Interviewer: What is the target, and where does the binder sit?

Designer: The target is ribosome-recycling factor from Wolinella succinogenes. A 71-residue minibinder lays two helices across a site made largely of strands and loops. All structures and binding effects here are computed predictions, not laboratory measurements.

Interviewer: The target sequence is: MELNEVYQYTKEHMEKTIDAMKRDFATLRTGKVSTAIVEPIRVDYYGTPTPLSQVGSVIASDATTLVISPWEKNLLKGIEKAIQEANIGVNPNNDGDVIKLFFPPMTSEQRKEIAKDAKALGEKAKVAVRNIRKESNDKIKKLEKDKLITEDQSKKAHDEVQKYTDDYVKKIDDMVKSKEEEILKV

The starting binder, our first baseline, is: SPAGMTPEQFARRFAAPFRRRLHRRISAYLAELKRRGLSEAEIHRLILAERLRLHAEYHRLFQRAYREFLQ

Predicted complex (target, then binder):
């Protein structure tokens, strides 16, 4: 194994750790309302029951608000009626252009618990990064022992692996902080 | 957000081209069906089917574009 292969191994596996953390973050409840709430709703479109998502755009404009923008403006009243009849726990707000659904916000306590989970996932990722550092340092040590690299090359290689480690730990910390801010956003 | 646009502004702006396209496509198709001499009942049925097809197409286009907008 050459020294460049150790660096490639280090970077590749640390990047896989970042990807795994991103997948774990996707499992967290974000505190944002989901468009899934309105998926069952059908709107009368010229006599045909049609999924709400097909008669207009449905988006979560913020953590507690869904906005429905109909493809055809004459559908506003029908969409409003369909939502009222679905009895989803909020009354639609029809401003003549879009329908808005305002949901109660996630409590401060609920948001804090999810943010704590995000932090724990970050700590798990940092442990994985440090384990990769150990594996890479062991590979460098073997190359030096086998006299495939000099003592000076080995020292520089350990420093380079440490730099990768520091960079990825910093990246993880920044990603956790960004995720915590997203979760806690009012 | 990209270009300083909010998610709500993005969704509203996406709808305007669809309204124009829907109008053009339906108007052209209606003229074609009248030229073929179809009954009013058959024209109504075919126009509705085309409206539904276009709505399903725009649903798919919106979902893709919105995912890209959020990135």
């Amino acid at each position: 194994m050459e020294l460049n292969e150790v660096y490639q191994y280090t970077k590749e596996h640390m990047e896989k750790t970042i990807d795994a953390m991103k997948r774990d973050f996707a499992t967290l409840r974000t505190g944002k309302v989901s468009t899934a709430i309105v998926e069952p709703i059908r709107v009368d479109y010229y006599g045909t029951p049609t999924p709400l998502s097909q008669v207009g755009s449905v988006i979560a404009s913020d953590a507690t608000t869904l906005v429905i923008s109909p493809w055809e403006k004459n559908l506003l009243k029908g969409i409003e009626k369909a939502i009222q009849e679905a009895n989803i726990g909020v009354n639609p707000n029809n401003d003549g252009d879009v329908i808005k659904l305002f949901f109660p916000p996630m409590t401060s306590e609920q948001r804090k618990e999810i943010a704590k989970d995000a932090k724990a996932l970050g700590e798990k990722a940092k442990v994985a990064v440090r384990n990769i550092r150990k594996e890479s340092n062991d590979k460098i040590k073997k190359l030096e022992k086998d006299k495939l690299i000099t003592e000076d090359q080995s020292k520089k290689a350990h420093d380079e692996v440490q730099k990768y480690t520091d960079d990825y730990v910093k990246k993880i910390d920044d990603m956790v902080k960004s995720k915590e801010e997203e979760i806690l956003k009012v | 957000s990209p270009a300083g646009m909010t998610p709500e502004q993005f969704a509203r702006r996406f709808a305007a081209p669809f309204r124009r396209r829907l109008h053009r496509r339906i108007s052209a198709y209606l003229a074609e069906l009248k030229r073929r001499g179809l009954s009013e009942a058959e024209i109504h049925r075919l126009i509705l089917a085309e409206r539904l097809r276009l709505h399903a197409e725009y649903h798919r286009l919106f979902q893709r574009a919105y995912r890209e907008f959020l990135q």

I only have budget for variants predicted to improve binding. Does A11->L with Y58->F qualify?

Designer: It qualifies; predicted binding rises greatly, and both substitutions enter the baseline. In the binder's first helix, A11 contacts target I59, while leucine also reaches target V67 and S69. In the second helix, Y58 only grazes target W71, whereas phenylalanine rests against it. Fuller nonpolar packing probably helps, though neither substitution can be credited alone.

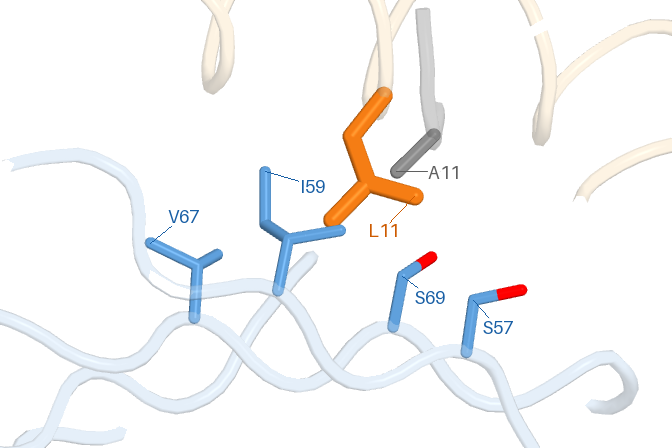
Binder A11->L is shown near target S57, I59, V67 and S69, with the old side chain gray, the new one orange and target residues blue. These views use one predicted model apiece and draw its polar contacts as dashes; a bond that most other predictions lack is treated as absent in the text.

Interviewer: Does the H55->S variant still hold onto the target as well as before?

Designer: Yes, about as well in the prediction, so the baseline keeps histidine. Binder H55, in the second helix, hydrogen-bonds to target Y45, E72 and the Q54 backbone, and lies against target V55 and W71. Serine makes only glancing contacts. The contacts don't explain why losing so much costs so little.

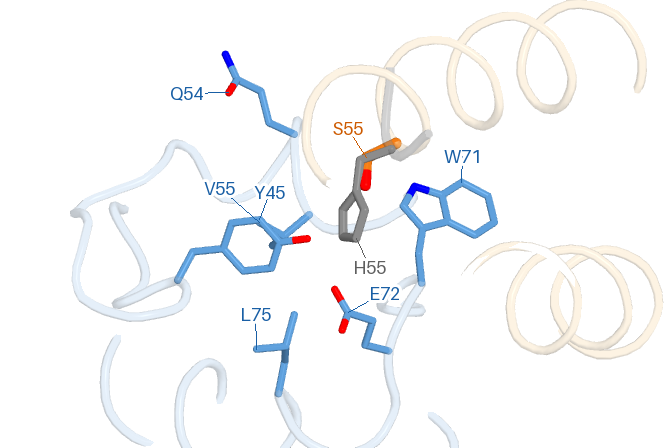
Binder H55->S is shown with target Y45, Q54, V55, W71 and E72.

Interviewer: Which better describes L48->I: a stronger binder than the baseline, or a weaker one?

Designer: A slightly stronger one, as modelled, and it becomes the baseline. Leucine in this second-helix position touches target Y45 and Y46. Isoleucine, which branches closer to the backbone, keeps only the Y46 contact in this model, so the small gain has no clear structural explanation.

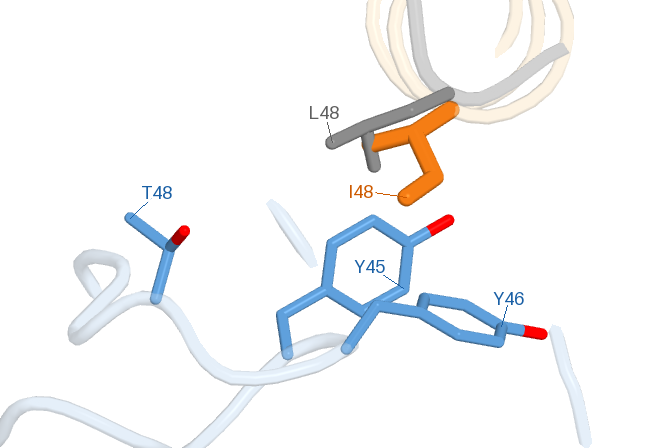
Binder L48->I is shown with target Y45, Y46 and T48.

Interviewer: Does R51->W earn a place in my budget?

Designer: It doesn't; predicted binding falls sharply. Binder R51, in the second helix, lies against target Y45 and Y46 and forms a salt bridge with target E72. Tryptophan is bulky and cannot supply that charge, but the variant has no reliable modelled placement, so its contacts are unknown.

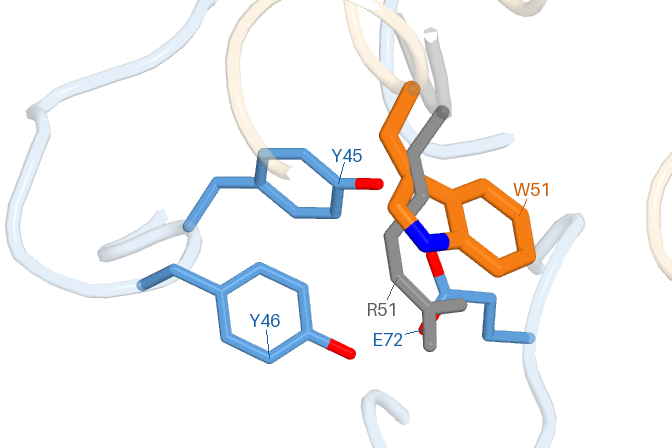
Binder R51->W is shown with target Y45, Y46 and E72.

Interviewer: With F62->Q, does the binder hold on as well?

Designer: No, it is predicted to hold less well. From the second helix, F62 covers target S57, I59 and W71. Glutamine hydrogen-bonds to that serine and still meets the tryptophan, but loses the isoleucine. A polar bond seems a poor trade for an aromatic ring on this largely nonpolar patch.

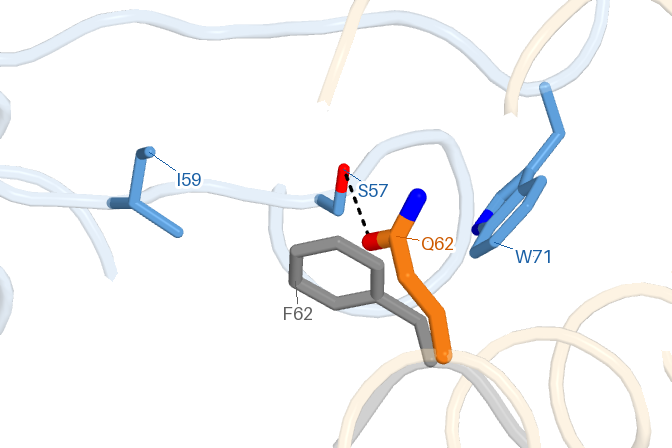
Binder F62->Q is shown with target S57, I59 and W71.

Interviewer: Is R51->M stronger or weaker than the baseline?

Designer: Far weaker, by prediction. Methionine preserves arginine's packing against target Y45 and Y46 but cannot form the salt bridge to target E72. That suggests a long side chain is insufficient here without the positive charge, although contacts along the binder's first helix also slip.

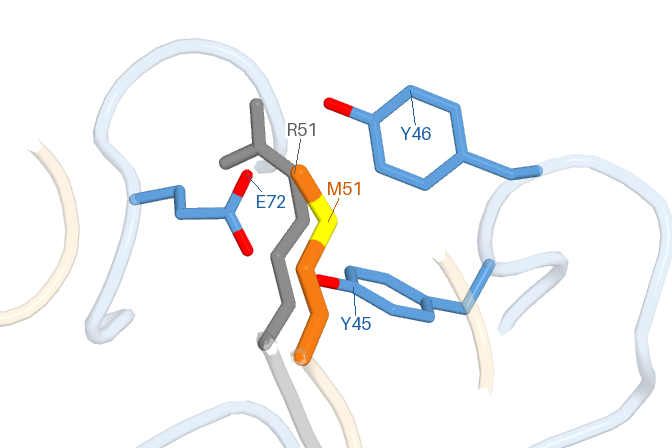
Binder R51->M is shown with target Y45, Y46 and E72.

Interviewer: Does A3->N qualify as an improvement?

Designer: It doesn't; predicted binding is flat, and alanine stays. This position lies in a binder loop where neither side chain makes lasting contact with the target.

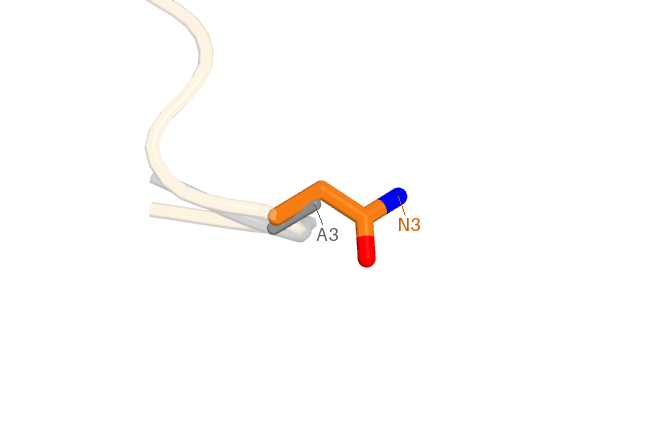
Binder A3->N is shown with no target residue near enough to draw.

Interviewer: Does I48->N keep the baseline's hold?

Designer: No, its modelled hold is weaker. Binder I48 rests on target Y46, which asparagine hardly reaches. Leucine and isoleucine both pack there, so a nonpolar side chain probably suits that aromatic surface better than a polar amide.

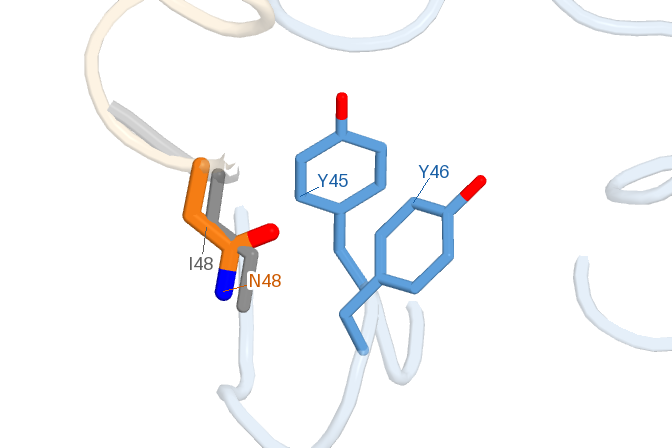
Binder I48->N is shown with target Y45 and Y46.

Interviewer: Do E8->T and F18->W together make a stronger binder or a weaker one?

Designer: A much weaker one, in the prediction. Both sit in the first helix. Binder E8 contacts target V67 and forms a salt bridge with target K100; the shorter, neutral threonine loses the bridge and only skims the surface. Binder F18 rests on target W71, while tryptophan finds no stable contact. Either loss could matter, and this variant cannot separate them.

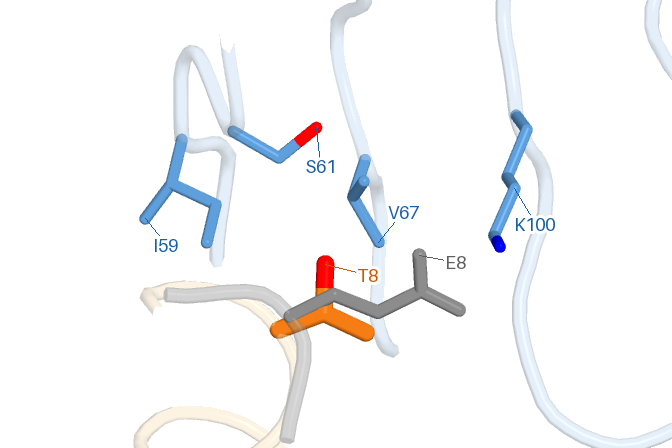
Binder E8->T is shown with target I59, S61, V67 and K100.

Interviewer: Is R19->H worth funding as an improvement?

Designer: No; computed binding is about level, so arginine stays. In the first helix, R19 forms a salt bridge with target D97 and hydrogen-bonds to target S69 and nearby backbone, but sits near the positive target K73. Histidine instead bonds to the backbone of target W71 and touches target W71, E72 and K73. The lost attractions may be offset by new contacts and less repulsion.

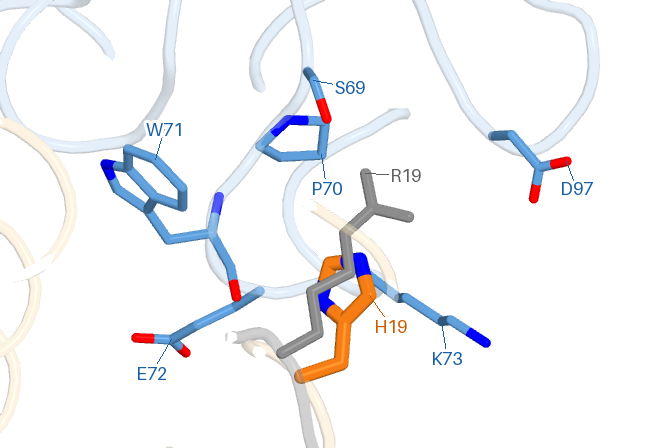
Binder R19->H is shown with target S69, P70, W71, E72, K73 and D97.

Interviewer: Does A15->V hold on as well as before?

Designer: Yes, and even better according to the prediction, so valine joins the baseline. Alanine in this first-helix position scarcely reaches target S69 and W71. Valine's extra methyl groups settle against both, plausibly filling a small gap.

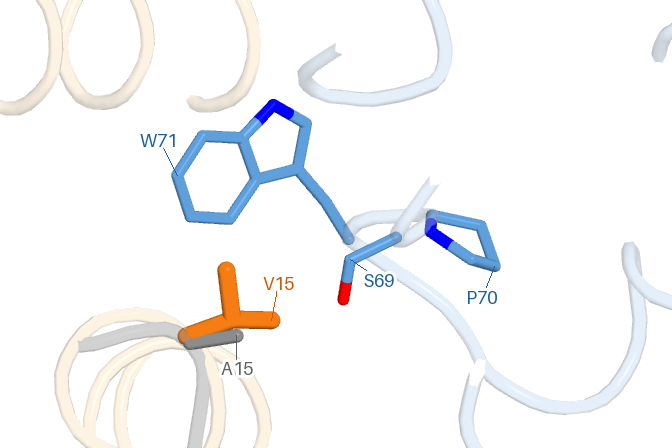
Binder A15->V is shown with target S69, P70 and W71.

Interviewer: Which describes R12->H with F58->M, stronger or weaker?

Designer: Far weaker, as computed. Binder R12, in the first helix, forms salt bridges with target D95 and D97 and touches target V98. The shorter, mostly neutral histidine keeps none of this. Methionine at binder position 58 still meets target W71, as phenylalanine does. The lost bridges are a plausible cause, but the substitutions are not separated.

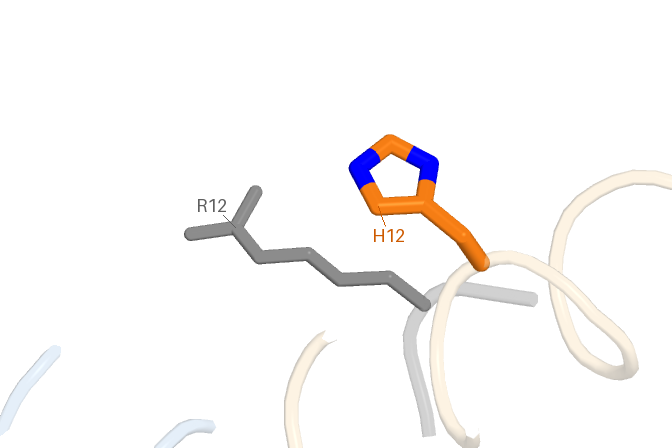
Binder R12->H is shown with the old binder overlaid on the new pose and no target residue near enough to draw.

Interviewer: Would P7->I make my budget?

Designer: It wouldn't; predicted binding drops steeply. Binder P7 touches target S61, and isoleucine adds target I59, yet other first-helix contacts disappear, including the salt bridge from binder R12 to target D95. Proline's rigid backbone may help set the start of that helix.

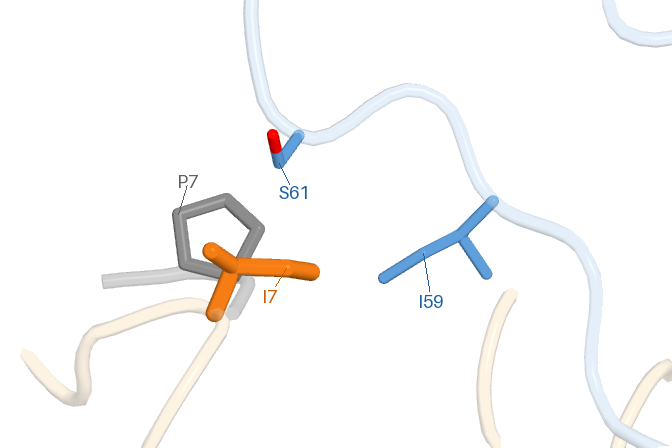
Binder P7->I is shown with target I59 and S61.

Interviewer: Does R12->W grip the target as well as the baseline?

Designer: No, its expected grip is weaker. Tryptophan lies against target D97 and V98 but gives up arginine's salt bridges to target D95 and D97. This acidic loop appears to prefer a positive partner to a large neutral ring.

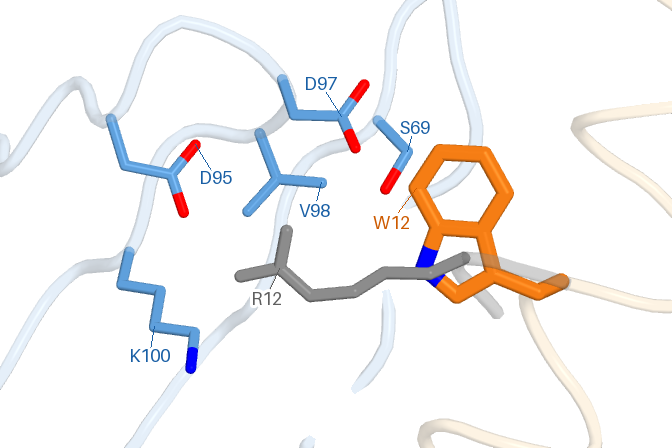
Binder R12->W is shown with target D95, D97, V98 and K100.

Interviewer: Is V15->T a stronger binder or a weaker one?

Designer: Neither; it is predicted to bind equivalently, and valine stays. Threonine has a similar branched shape, keeps the packing against target S69 and W71, and adds a hydrogen bond to that serine. Filling the space seems to matter more than polarity.

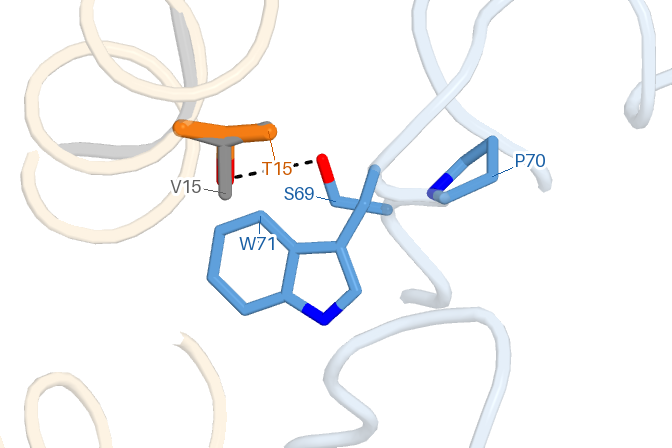
Binder V15->T is shown with target S69, P70 and W71.

Interviewer: Does H59->E qualify for the budget?

Designer: It qualifies; predicted binding rises slightly, and it becomes the baseline. Histidine in this second-helix position only brushes target S53 and W71. Glutamate rests against target S57 and hydrogen-bonds to it, though that need not be the cause of so small a gain.

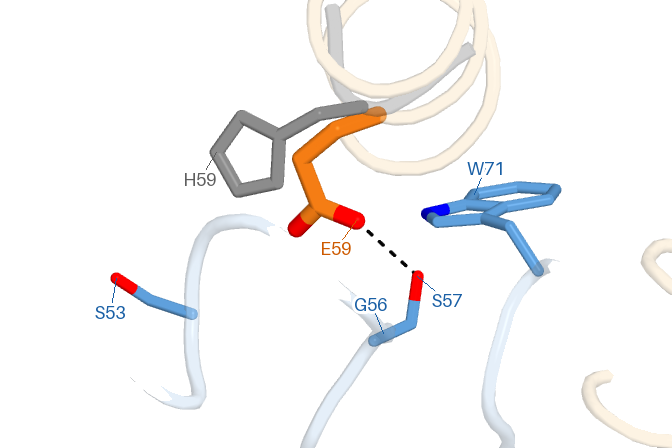
Binder H59->E is shown with target S53, G56, S57 and W71.

Interviewer: With F18->W and R51->Q together, does the binder still hold as well?

Designer: No, it is predicted to hold far less well. In the baseline, binder F18 meets target W71, and binder R51 pairs with target E72, a salt bridge glutamine cannot make. The variant's placement is too uncertain to read new contacts, and neither substitution can take the blame alone.

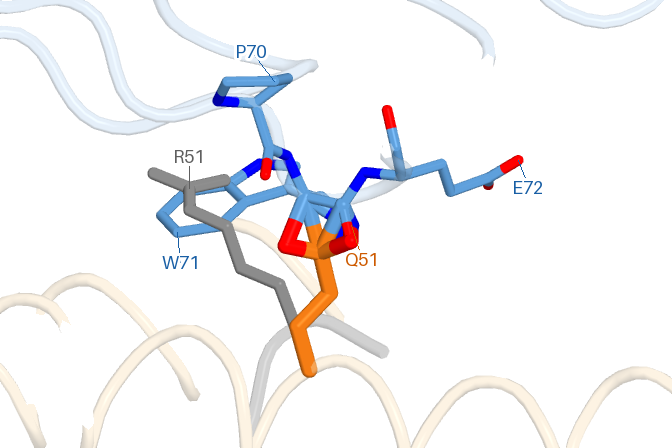
Binder R51->Q is shown with target P70, W71 and E72, the old binder overlaid on the new pose.

Interviewer: Is E59->Q stronger or weaker than the baseline?

Designer: Neither; modelled binding is about equal, so glutamate stays. Glutamine keeps both the packing and the hydrogen bond with target S57, suggesting that the negative charge is dispensable.

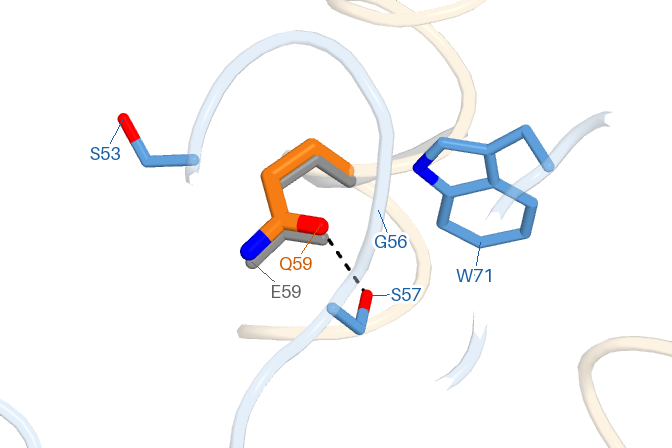
Binder E59->Q is shown with target S53, G56, S57 and W71.

Interviewer: Does E59->L count as an improvement I can fund?

Designer: It doesn't; predicted binding is flat, and the baseline stands. Leucine loses the hydrogen bond and only grazes target S53, S57 and W71. That bond therefore seems inessential, and the contacts leave glutamate's slight edge over histidine unexplained.

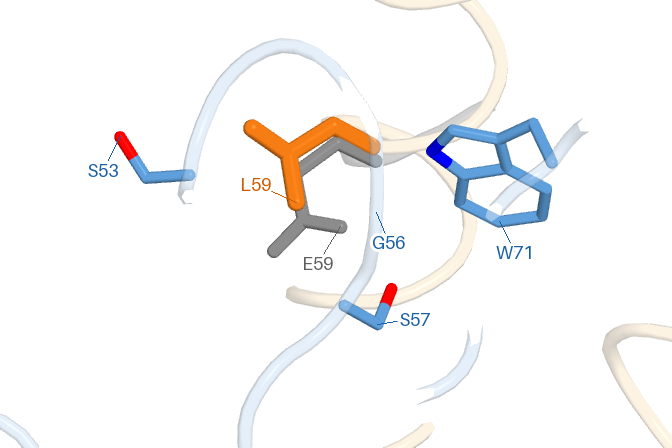
Binder E59->L is shown with target S53, G56, S57 and W71.

Interviewer: Which design is best overall?

Designer: The one carrying A11->L, A15->V, L48->I, Y58->F and H59->E. It is predicted to bind far better than the start, with a confidently modelled interface. Its sequence is: SPAGMTPEQFLRRFVAPFRRRLHRRISAYLAELKRRGLSEAEIHRLIIAERLRLHAEFERLFQRAYREFLQ

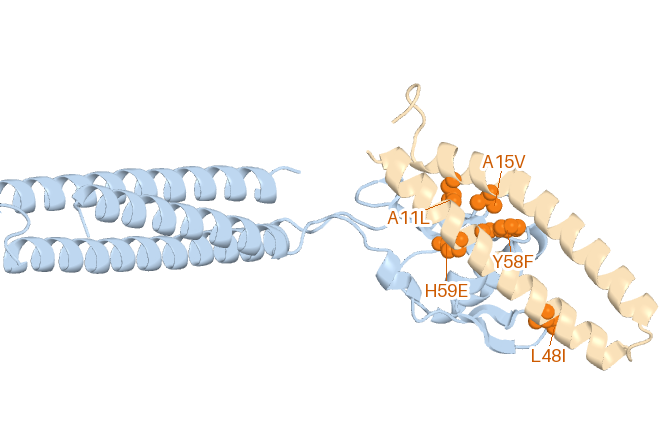
The whole final complex is shown with the target pale blue, the binder pale orange and the side chains that differ from the start as orange spheres.

Interviewer: What does this target want from a binder?

Designer: The predictions favor nonpolar packing flanked by salt bridges. Binder L11 covers target I59, V67 and S69, while binder F14, V15, F18, F58 and F62 gather around target W71. Arginine is favored at binder position 12, facing target D95 and D97, and at 51, facing target E72. The binder also fares best with proline at 7, a small branched residue at 15 and a nonpolar one at 48. Its positions 3, 19, 55 and 59 tolerate the alternatives tried.

The predictions argue against replacing binder P7, R12 or R51, putting polar amides at 48 or 62, or combining E8->T with F18->W. They favor preserving the charge pairs at 12 and 51 and filling the space beside the target's strands over simply adding hydrogen bonds.